# Designing a minibinder against serine acetyltransferase

The target is serine acetyltransferase from Sulfurimonadaceae.

Target sequence: MLSRVIAKAFGGVWKLKEHCVTGTGVRAKLLRFLYHYYQFEHGSAIAFDASFESAPNFPRGMKQIVVSGKAHIGANCTIFQQVSIDEDMRPGSKVFGAPRIGDNCYIYPGARIIGKVSVGNNVVIGANAVVNSDVPDNTIVSA

Starting binder: QNVYVDDDGNVVLRIDRPSTLAAALRELQRFLYELVRRRDGDDDDGDGYVTVIFEMPDDDGSTFRLKLRFKLRDLFSQ

A model of the two together, with the target as the first chain:
């Protein structure tokens, strides 16, 4: 895929993402487009301005991953395919807003972390689990 | 035509307006894949590079250029 080759020229898509945040002008517009082109070809939507303390490990690539630009993800996280880390924007929602996730978390395929929830450090979120309330440190959440 | 080869052998992608960028990338993709097909048949070992230059008008009327080097072997990977 051309998007992967382009990203490789920057040192990978994560490096391209970093350039999207720090750039301005026509350069930034082009880089953001190339970043969105990568997301489109992979069927993913990781916002260029989503906050990550470090690049996550993506064991199966970024396929079908959604991350809101308002979300925050800590260091050393592992995110599998088909994961959503997204806002709850429904009027009246008790968790209106976007997630904050701590360090060293494993987020297994198909998991959904939705709304203004705090996920602690060293958390495992099992395949297809739905997280819509706070999760303490050192917890395993099952579907 | 948005894609051409300059005097130095670089593949130049000219983007006149942001709205044409998606179409230009499709044209670039076709061009690069044809280039790789032709070189693969020339007994080249495939370890070479192609340089691609993205050209766009800047806000001040000058030309912005972004130069990227693509490894030929990567262009025919899935």
């Amino acid at each position: 895929m051309l998007s992967r080759v382009i990203a490789k020229a920057f040192g990978g898509v994560w490096k391209l993402k970093e350039h999207c945040v720090t750039g301005t002008g026509v350069r930034a517009k082009l880089l953001r487009f190339l970043y969105h082109y990568y997301q489109f070809e992979h069927g993913s939507a990781i916002a260029f301005d989503a906050s990550f303390e470090s690049a996550p490990n993506f064991p199966r690539g970024m396929k079908q991953i959604v991350v809101s630009g308002k979300a925050h993800i800590g260091a050393n996280c592992t995110i599998f395919q088909q994961v959503s880390i997204d806002e709850d924007m429904r009027p009246g929602s008790k968790v209106f807003g976007a997630p904050r996730i701590g360090d060293n978390c494993y987020i297994y395929p198909g998991a959904r972390i939705i709304g203004k929830v705090s996920v602690g450090n060293n958390v495992v979120i099992g395949a297809n689990a739905v997280v819509n309330s706070d999760v303490p440190d050192n917890t395993i959440v099952s579907a | 035509q948005n894609v051409y080869v300059d005097d130095d052998g670089n593949v130049v992608l000219r983007i006149d307006r942001p709205s044409t960028l998606a179409a230009a990338l499709r044209e670039l993709q076709r061009f690069l894949y044809e280039l790789v097909r032709r070189r693969d048949g020339d007994d080249d070992d495939g370890d070479g590079y192609v340089t691609v230059i993205f050209e766009m008008p800047d806000d001040d009327g000058s030309t912005f250029r972004l130069k990227l080097r693509f490894k030929l072997r990567d262009l025919f990977s899935q």

All structures and binding effects here are model predictions, so experiments could tell a different story.

## Strand 4 and helix 1 of the binder

What happens when Leu66Ile/Leu68Phe changes two leucines on strand 4 of the starting binder?

Result: The variant comes out far behind in the prediction, so the starting binder remains the template, the best design so far on which each variant is built. Binder Leu66 rests against target Leu30, whereas Ile66 meets target Phe10. Binder position 68 shifts from the target's Ala9 and Phe10 to its Ile6 and Ala9. Both replacements are hydrophobic, which suggests a problem of shape, but their effects cannot be separated.

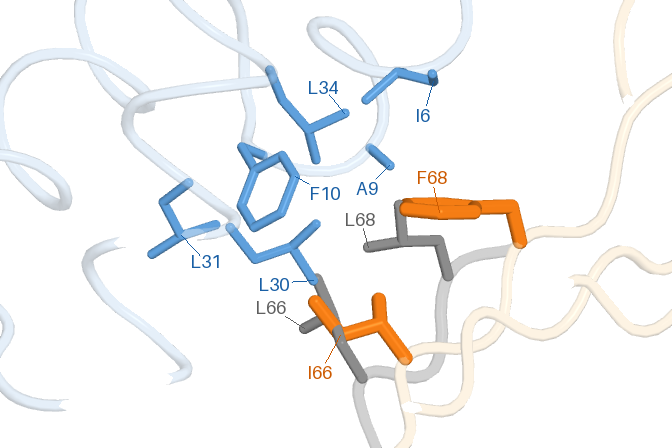
Leu66Ile/Leu68Phe near target Ile6, Ala9, Phe10 and Leu30, with old side chains in gray, new ones in orange and target residues in blue. Each close-up shows one of several predicted models, with close polar atoms joined by dashes; the text goes by what most predictions agree on, which may be fewer bonds.

How does Phe70Leu, farther along the same strand, affect the design?

Result: It comes out ahead in the prediction and becomes the template. Binder Phe70 touches target Val5, Ile6 and Ala9, and the smaller leucine keeps Val5 and Ile6. Elsewhere, binder Phe54 reaches target Leu34, and binder Leu75 forms a backbone hydrogen bond with target Met1. Leucine may cover this nonpolar patch while letting its neighbors settle more comfortably than a rigid ring allows.

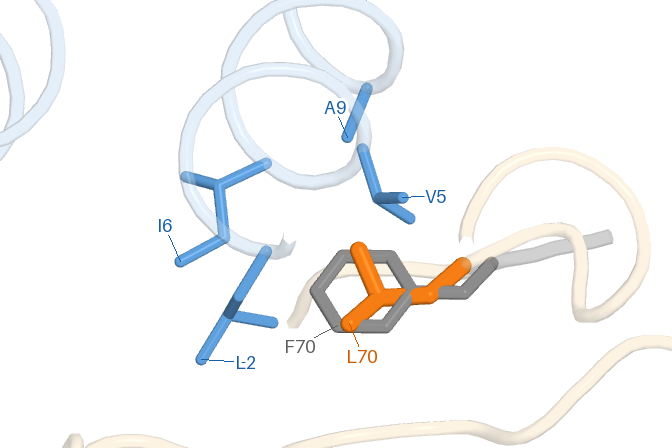
Phe70Leu beside target Leu2, Val5, Ile6 and Ala9.

What does Leu25Phe/Lys71Asp do, with a ring added to helix 1 and a charge reversed on strand 4?

Result: The prediction puts this pair ahead, and both mutations join the template. Binder Leu25 lies against target Phe33, Leu34 and Tyr37. Phe25 keeps these and also reaches target Leu2 and Ile6, spanning two helical stretches. Binder Lys71 only grazes target Val5, while Asp71 forms a salt bridge with target Lys8. Broader hydrophobic packing and complementary charge are both plausible reasons, and this variant cannot divide the credit.

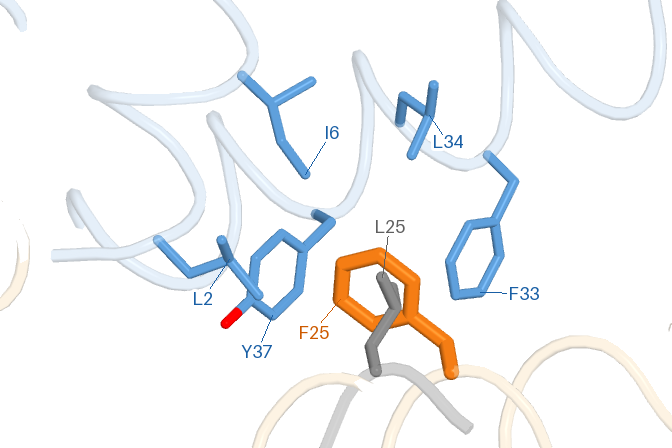
Leu25Phe among target Leu2, Ile6, Phe33, Leu34 and Tyr37.

One helical turn away, what is the effect of Gln29Trp?

Result: This variant falls far behind in the prediction and is dropped. Binder Gln29 touches target Leu2 and hydrogen-bonds to target Tyr37, but tryptophan retains only the Leu2 contact. Binder Leu21 also loses target Leu30, and binder Ala22 loses target Phe33. The bulky ring probably disturbs the seating of helix 1 as well as removing a polar interaction.

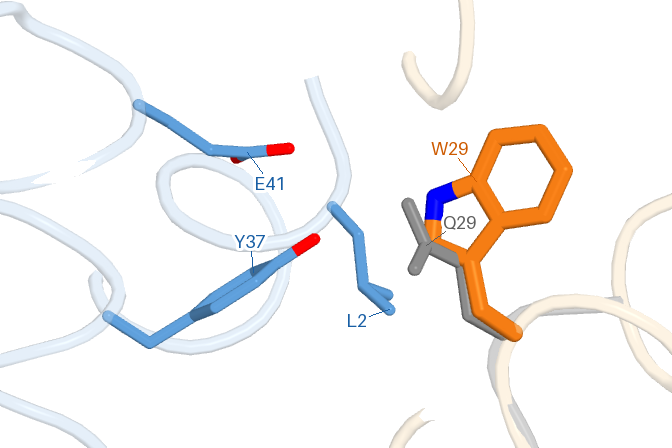
Gln29Trp with target Leu2, Tyr37 and Glu41.

How does tryptophan fare on strand 4, as Asp71Trp?

Result: It comes out behind in the prediction, and Asp71 stays. The salt bridge from this position to target Lys8 disappears, and the tryptophan finds no lasting partner. Binder Leu75 gains target Val5 but gives up target Leu2 and its hydrogen bond to target Met1. The lost charge pair and the altered loop contacts could each contribute.

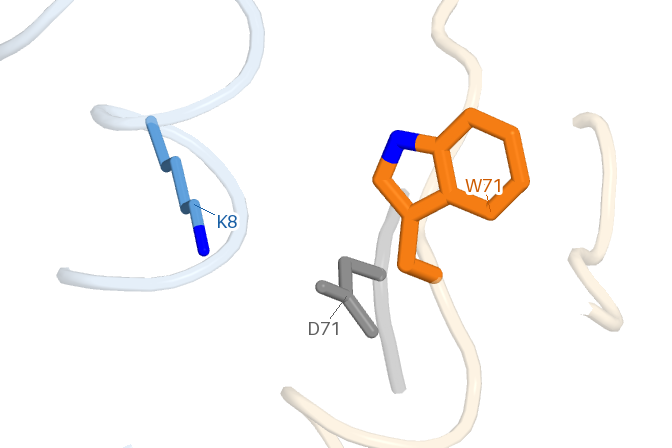
Asp71Trp next to target Lys8.

## The binder's tail and the flank of helix 1

What follows from Gln78Tyr, at the binder's C-terminus?

Result: The variant comes out about level in the prediction, leaving the template unchanged. Binder Gln78 has a backbone hydrogen bond with target Arg4, whereas Tyr78 leans on target Met1. One interaction replaces another, perhaps of similar worth at a chain end.

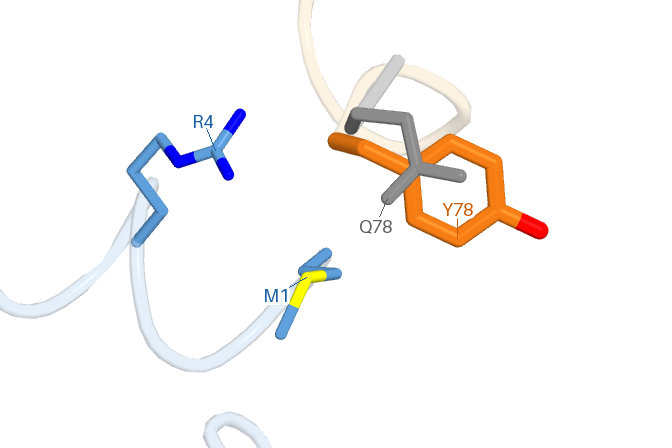
Gln78Tyr near target Met1 and Arg4.

Where does Ala22Arg, a long charged side chain on helix 1, leave the design?

Result: Predicted binding is about the same, and the template keeps alanine. Binder Ala22 sits against target Phe33, which arginine merely brushes. That small contact appears dispensable, possibly because binder Leu21 and Phe25 also cover the ring.

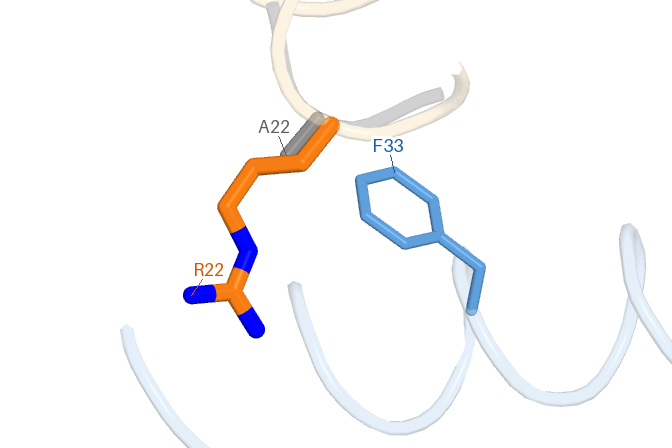
Ala22Arg beside target Phe33.

## The hydrophobic face and target Lys8

What happens with Leu70Ala/Asp71Glu, which shortens one side chain and lengthens its neighbor?

Result: In the prediction the pair lands far behind, and neither mutation is kept. Binder Leu70 covers target Val5 and Ile6, but alanine scarcely reaches Val5. Glu71 retains the negative charge yet makes no stable contact, and target Lys8 loses its salt bridges to both binder positions 71 and 74. Either the missing hydrophobic bulk or the lost charge pairing could be responsible. Preserving a charge does not guarantee preserving its interaction.

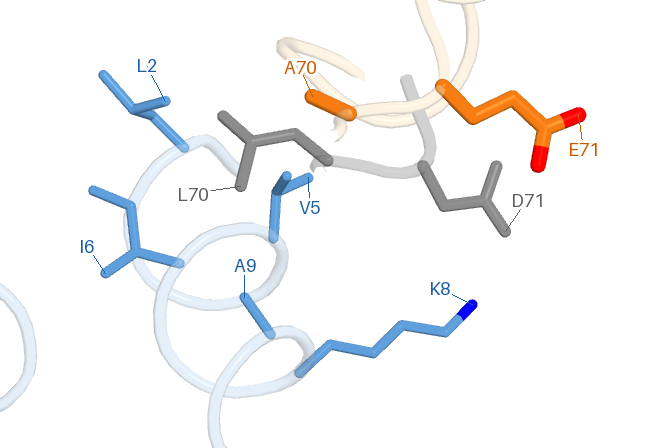
Leu70Ala/Asp71Glu with target Val5, Ile6, Lys8 and Ala9.

How does strand 4 respond to Leu66Tyr?

Result: The prediction has it roughly even with the template, so Leu66 remains. Tyrosine keeps leucine's contact with target Leu30 and adds target Phe10 and Leu31, while binder Leu68 loses target Ala9. There seems to be room for a ring here, though what it adds may be offset next door.

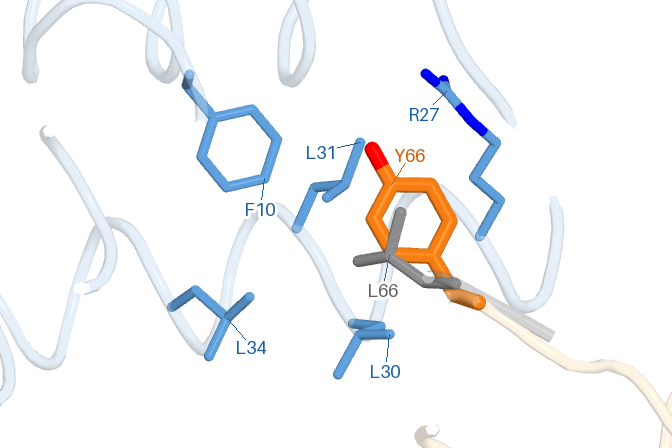
Leu66Tyr among target Phe10, Leu30 and Leu31.

What comes of Phe25Tyr/Asp71Pro, which adds a hydroxyl on helix 1 and a proline in strand 4?

Result: This variant comes out behind in the prediction and is set aside. Binder Tyr25 keeps all of phenylalanine's partners and adds a hydrogen bond to the backbone of target Ser3, while binder Gln29 switches its hydrogen bond from target Tyr37 to target Glu41. Binder Pro71 touches target Val5 but cannot form aspartate's salt bridge with target Lys8. Proline also tends to suit strands poorly, although this pair alone cannot show which mutation is costly.

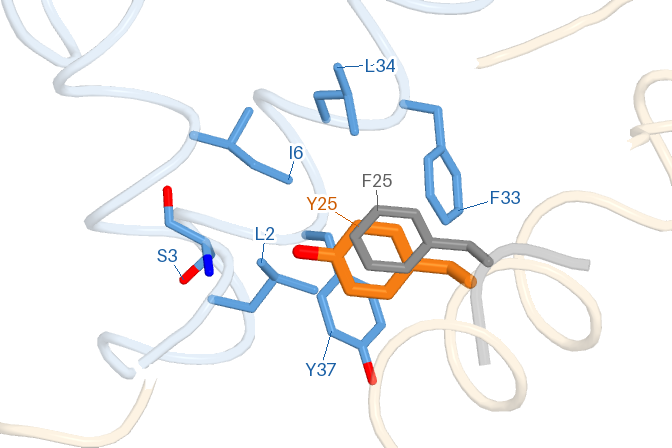
Phe25Tyr with target Leu2, Ser3, Ile6, Phe33 and Tyr37.

## Polar positions on the tail and strand 3

Does removing a hydroxyl from the tail with Ser77Ala make a difference?

Result: The variant finishes about level in the prediction and is not adopted. Serine and alanine at binder position 77 make the same backbone-to-backbone hydrogen bond with target Met1. That bond needs no side-chain atoms, which likely explains the tolerance.

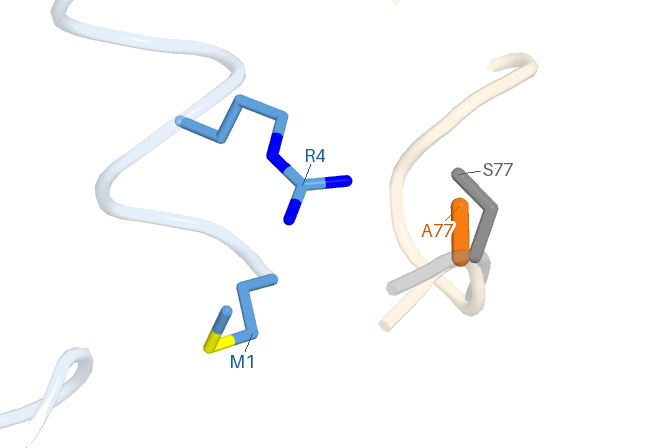
Ser77Ala near target Met1 and Arg4.

What about Asp58Glu, a longer acid on strand 3?

Result: Neither ahead nor behind in the prediction, it leaves the template as it is. Both acids touch target Val26. With no salt bridge to align at this position, the extra length may matter little.

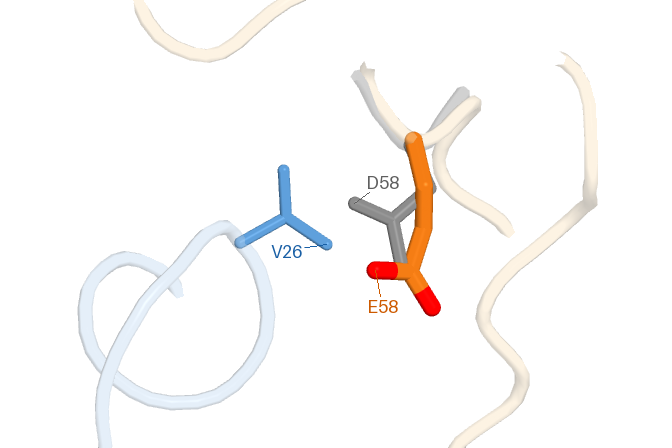
Asp58Glu beside target Val26.

## Along helix 1 and the C-terminal loop

How does Phe25Tyr fare by itself, with binder Asp71 in place?

Result: It comes out about even in the prediction, and Phe25 is retained. Tyrosine again preserves the ring's packing and bonds to the backbone of target Ser3, while binder Gln29 loses its hydrogen bond to target Tyr37, so the polar changes may cancel. Since tyrosine alone is tolerated, Asp71Pro is the likelier cause of the setback with Phe25Tyr/Asp71Pro.

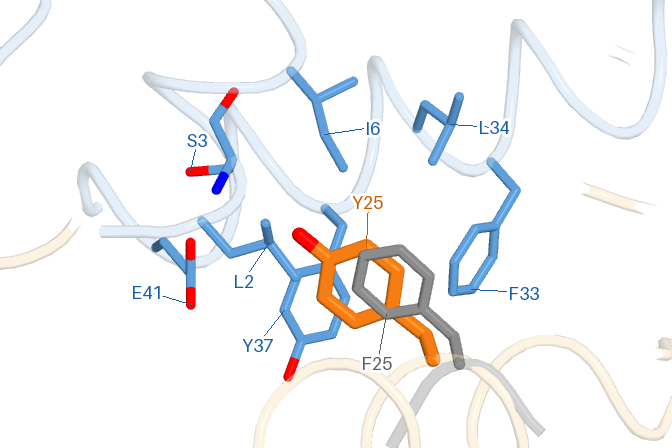
Phe25Tyr with target Ser3, Ile6, Phe33, Tyr37 and Glu41.

What is the effect of Pro18Gly/Ser77Ala, which alters the start of helix 1 along with the tail?

Result: The prediction shows essentially a tie, and neither mutation is carried forward. Binder Pro18 rests on target Lys29, whereas glycine has no consistent contact. Binder Ala77 keeps the backbone bond to target Met1, and binder Met56 picks up target Leu30. The proline's contact seems either minor or easily compensated.

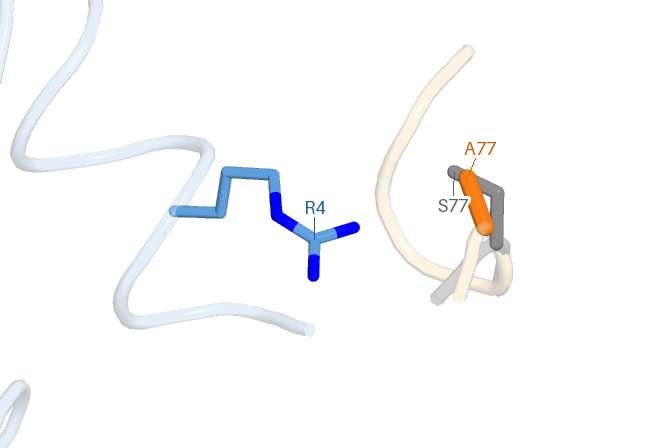
Ser77Ala beside target Arg4.

What happens when Leu21Gln places a polar side chain on helix 1?

Result: The design slips behind in the prediction, so leucine stays. Binder Leu21 contacts target Leu30 and Phe33, and glutamine holds only Phe33. Binder Pro18 and Ala22 also lose their contacts with target Lys29 and Phe33, respectively. An amide is probably a poor match for this oily patch, where leucine may help anchor the start of the helix.

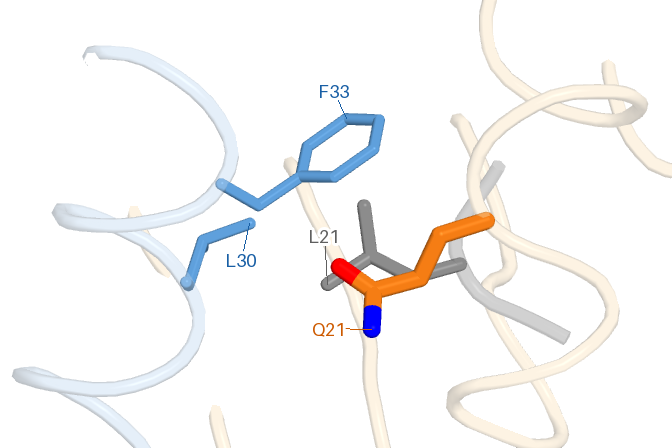
Leu21Gln against target Leu30 and Phe33.

How does the loop respond when Asp74Asn removes a charge?

Result: The variant runs about level in the prediction, and the template keeps Asp74. The salt bridge from binder position 74 to target Lys8 is lost, and asparagine only skims target Met1 and Val5. Binder Asp71 still pairs with that lysine, which may make a second acid redundant.

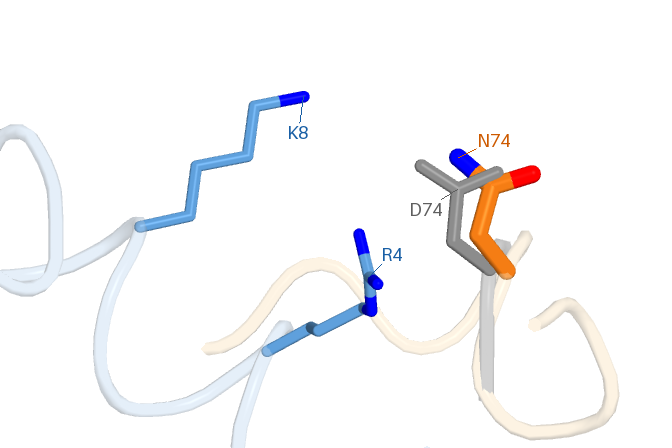
Asp74Asn near target Arg4 and Lys8.

What if Ser77Asp adds a charge to the tail?

Result: Predicted binding hardly changes, and serine is kept. Binder Asp77 makes the same backbone hydrogen bond to target Met1 and gains no salt bridge, despite the nearby target Arg4. As with alanine, this position appears to work through its backbone.

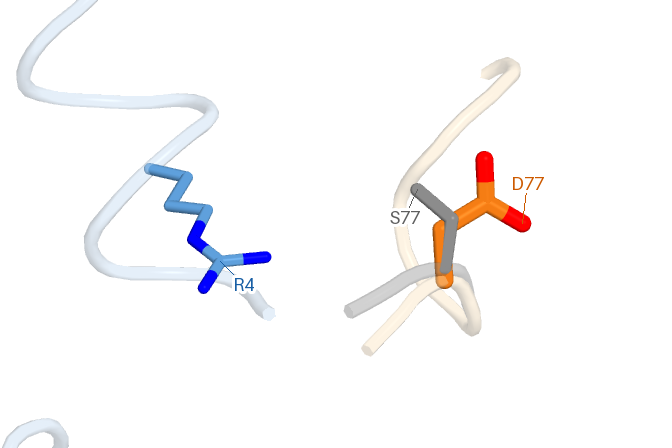
Ser77Asp next to target Arg4.

## The whole interface

The best design overall carries Leu25Phe/Phe70Leu/Lys71Asp. It comes out far ahead of the starting binder in the prediction, and its interface is modelled with confidence.

Final binder: QNVYVDDDGNVVLRIDRPSTLAAAFRELQRFLYELVRRRDGDDDDGDGYVTVIFEMPDDDGSTFRLKLRLDLRDLFSQ

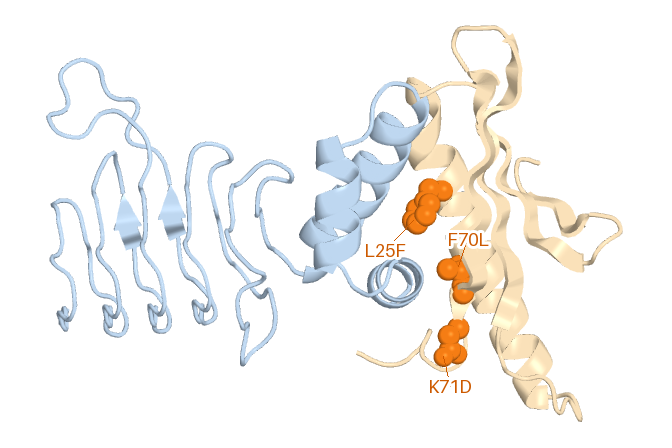
The final complex, with the target in pale blue, the binder in pale orange and the side chains that differ from the start as orange spheres.

The predictions favor a binder that covers the target's hydrophobic helical face with well-fitted nonpolar side chains. On binder helix 1, that means leucine at 21 against target Leu30 and Phe33, and phenylalanine or tyrosine at 25, reaching from target Leu2 and Ile6 to Phe33, Leu34 and Tyr37. Glutamine is strongly preferred to tryptophan at binder position 29. On the binder's sheet, leucine at 70 suits target Val5 and Ile6 better than phenylalanine, Leu68 covers target Ala9 and Phe10, and position 66 accepts leucine or tyrosine.

Beside this face, the predictions favor aspartate at binder position 71, paired with target Lys8, while the binder's loop holds target Met1 through its backbone. Binder positions 18, 22, 58, 74, 77 and 78 tolerate the replacements tried, without clear gain.

The predictions argue against tryptophan at binder position 29 or 71, glutamine at 21 and probably proline at 71. They also strongly disfavor Leu66Ile/Leu68Phe and Leu70Ala/Asp71Glu, which can be judged only as pairs.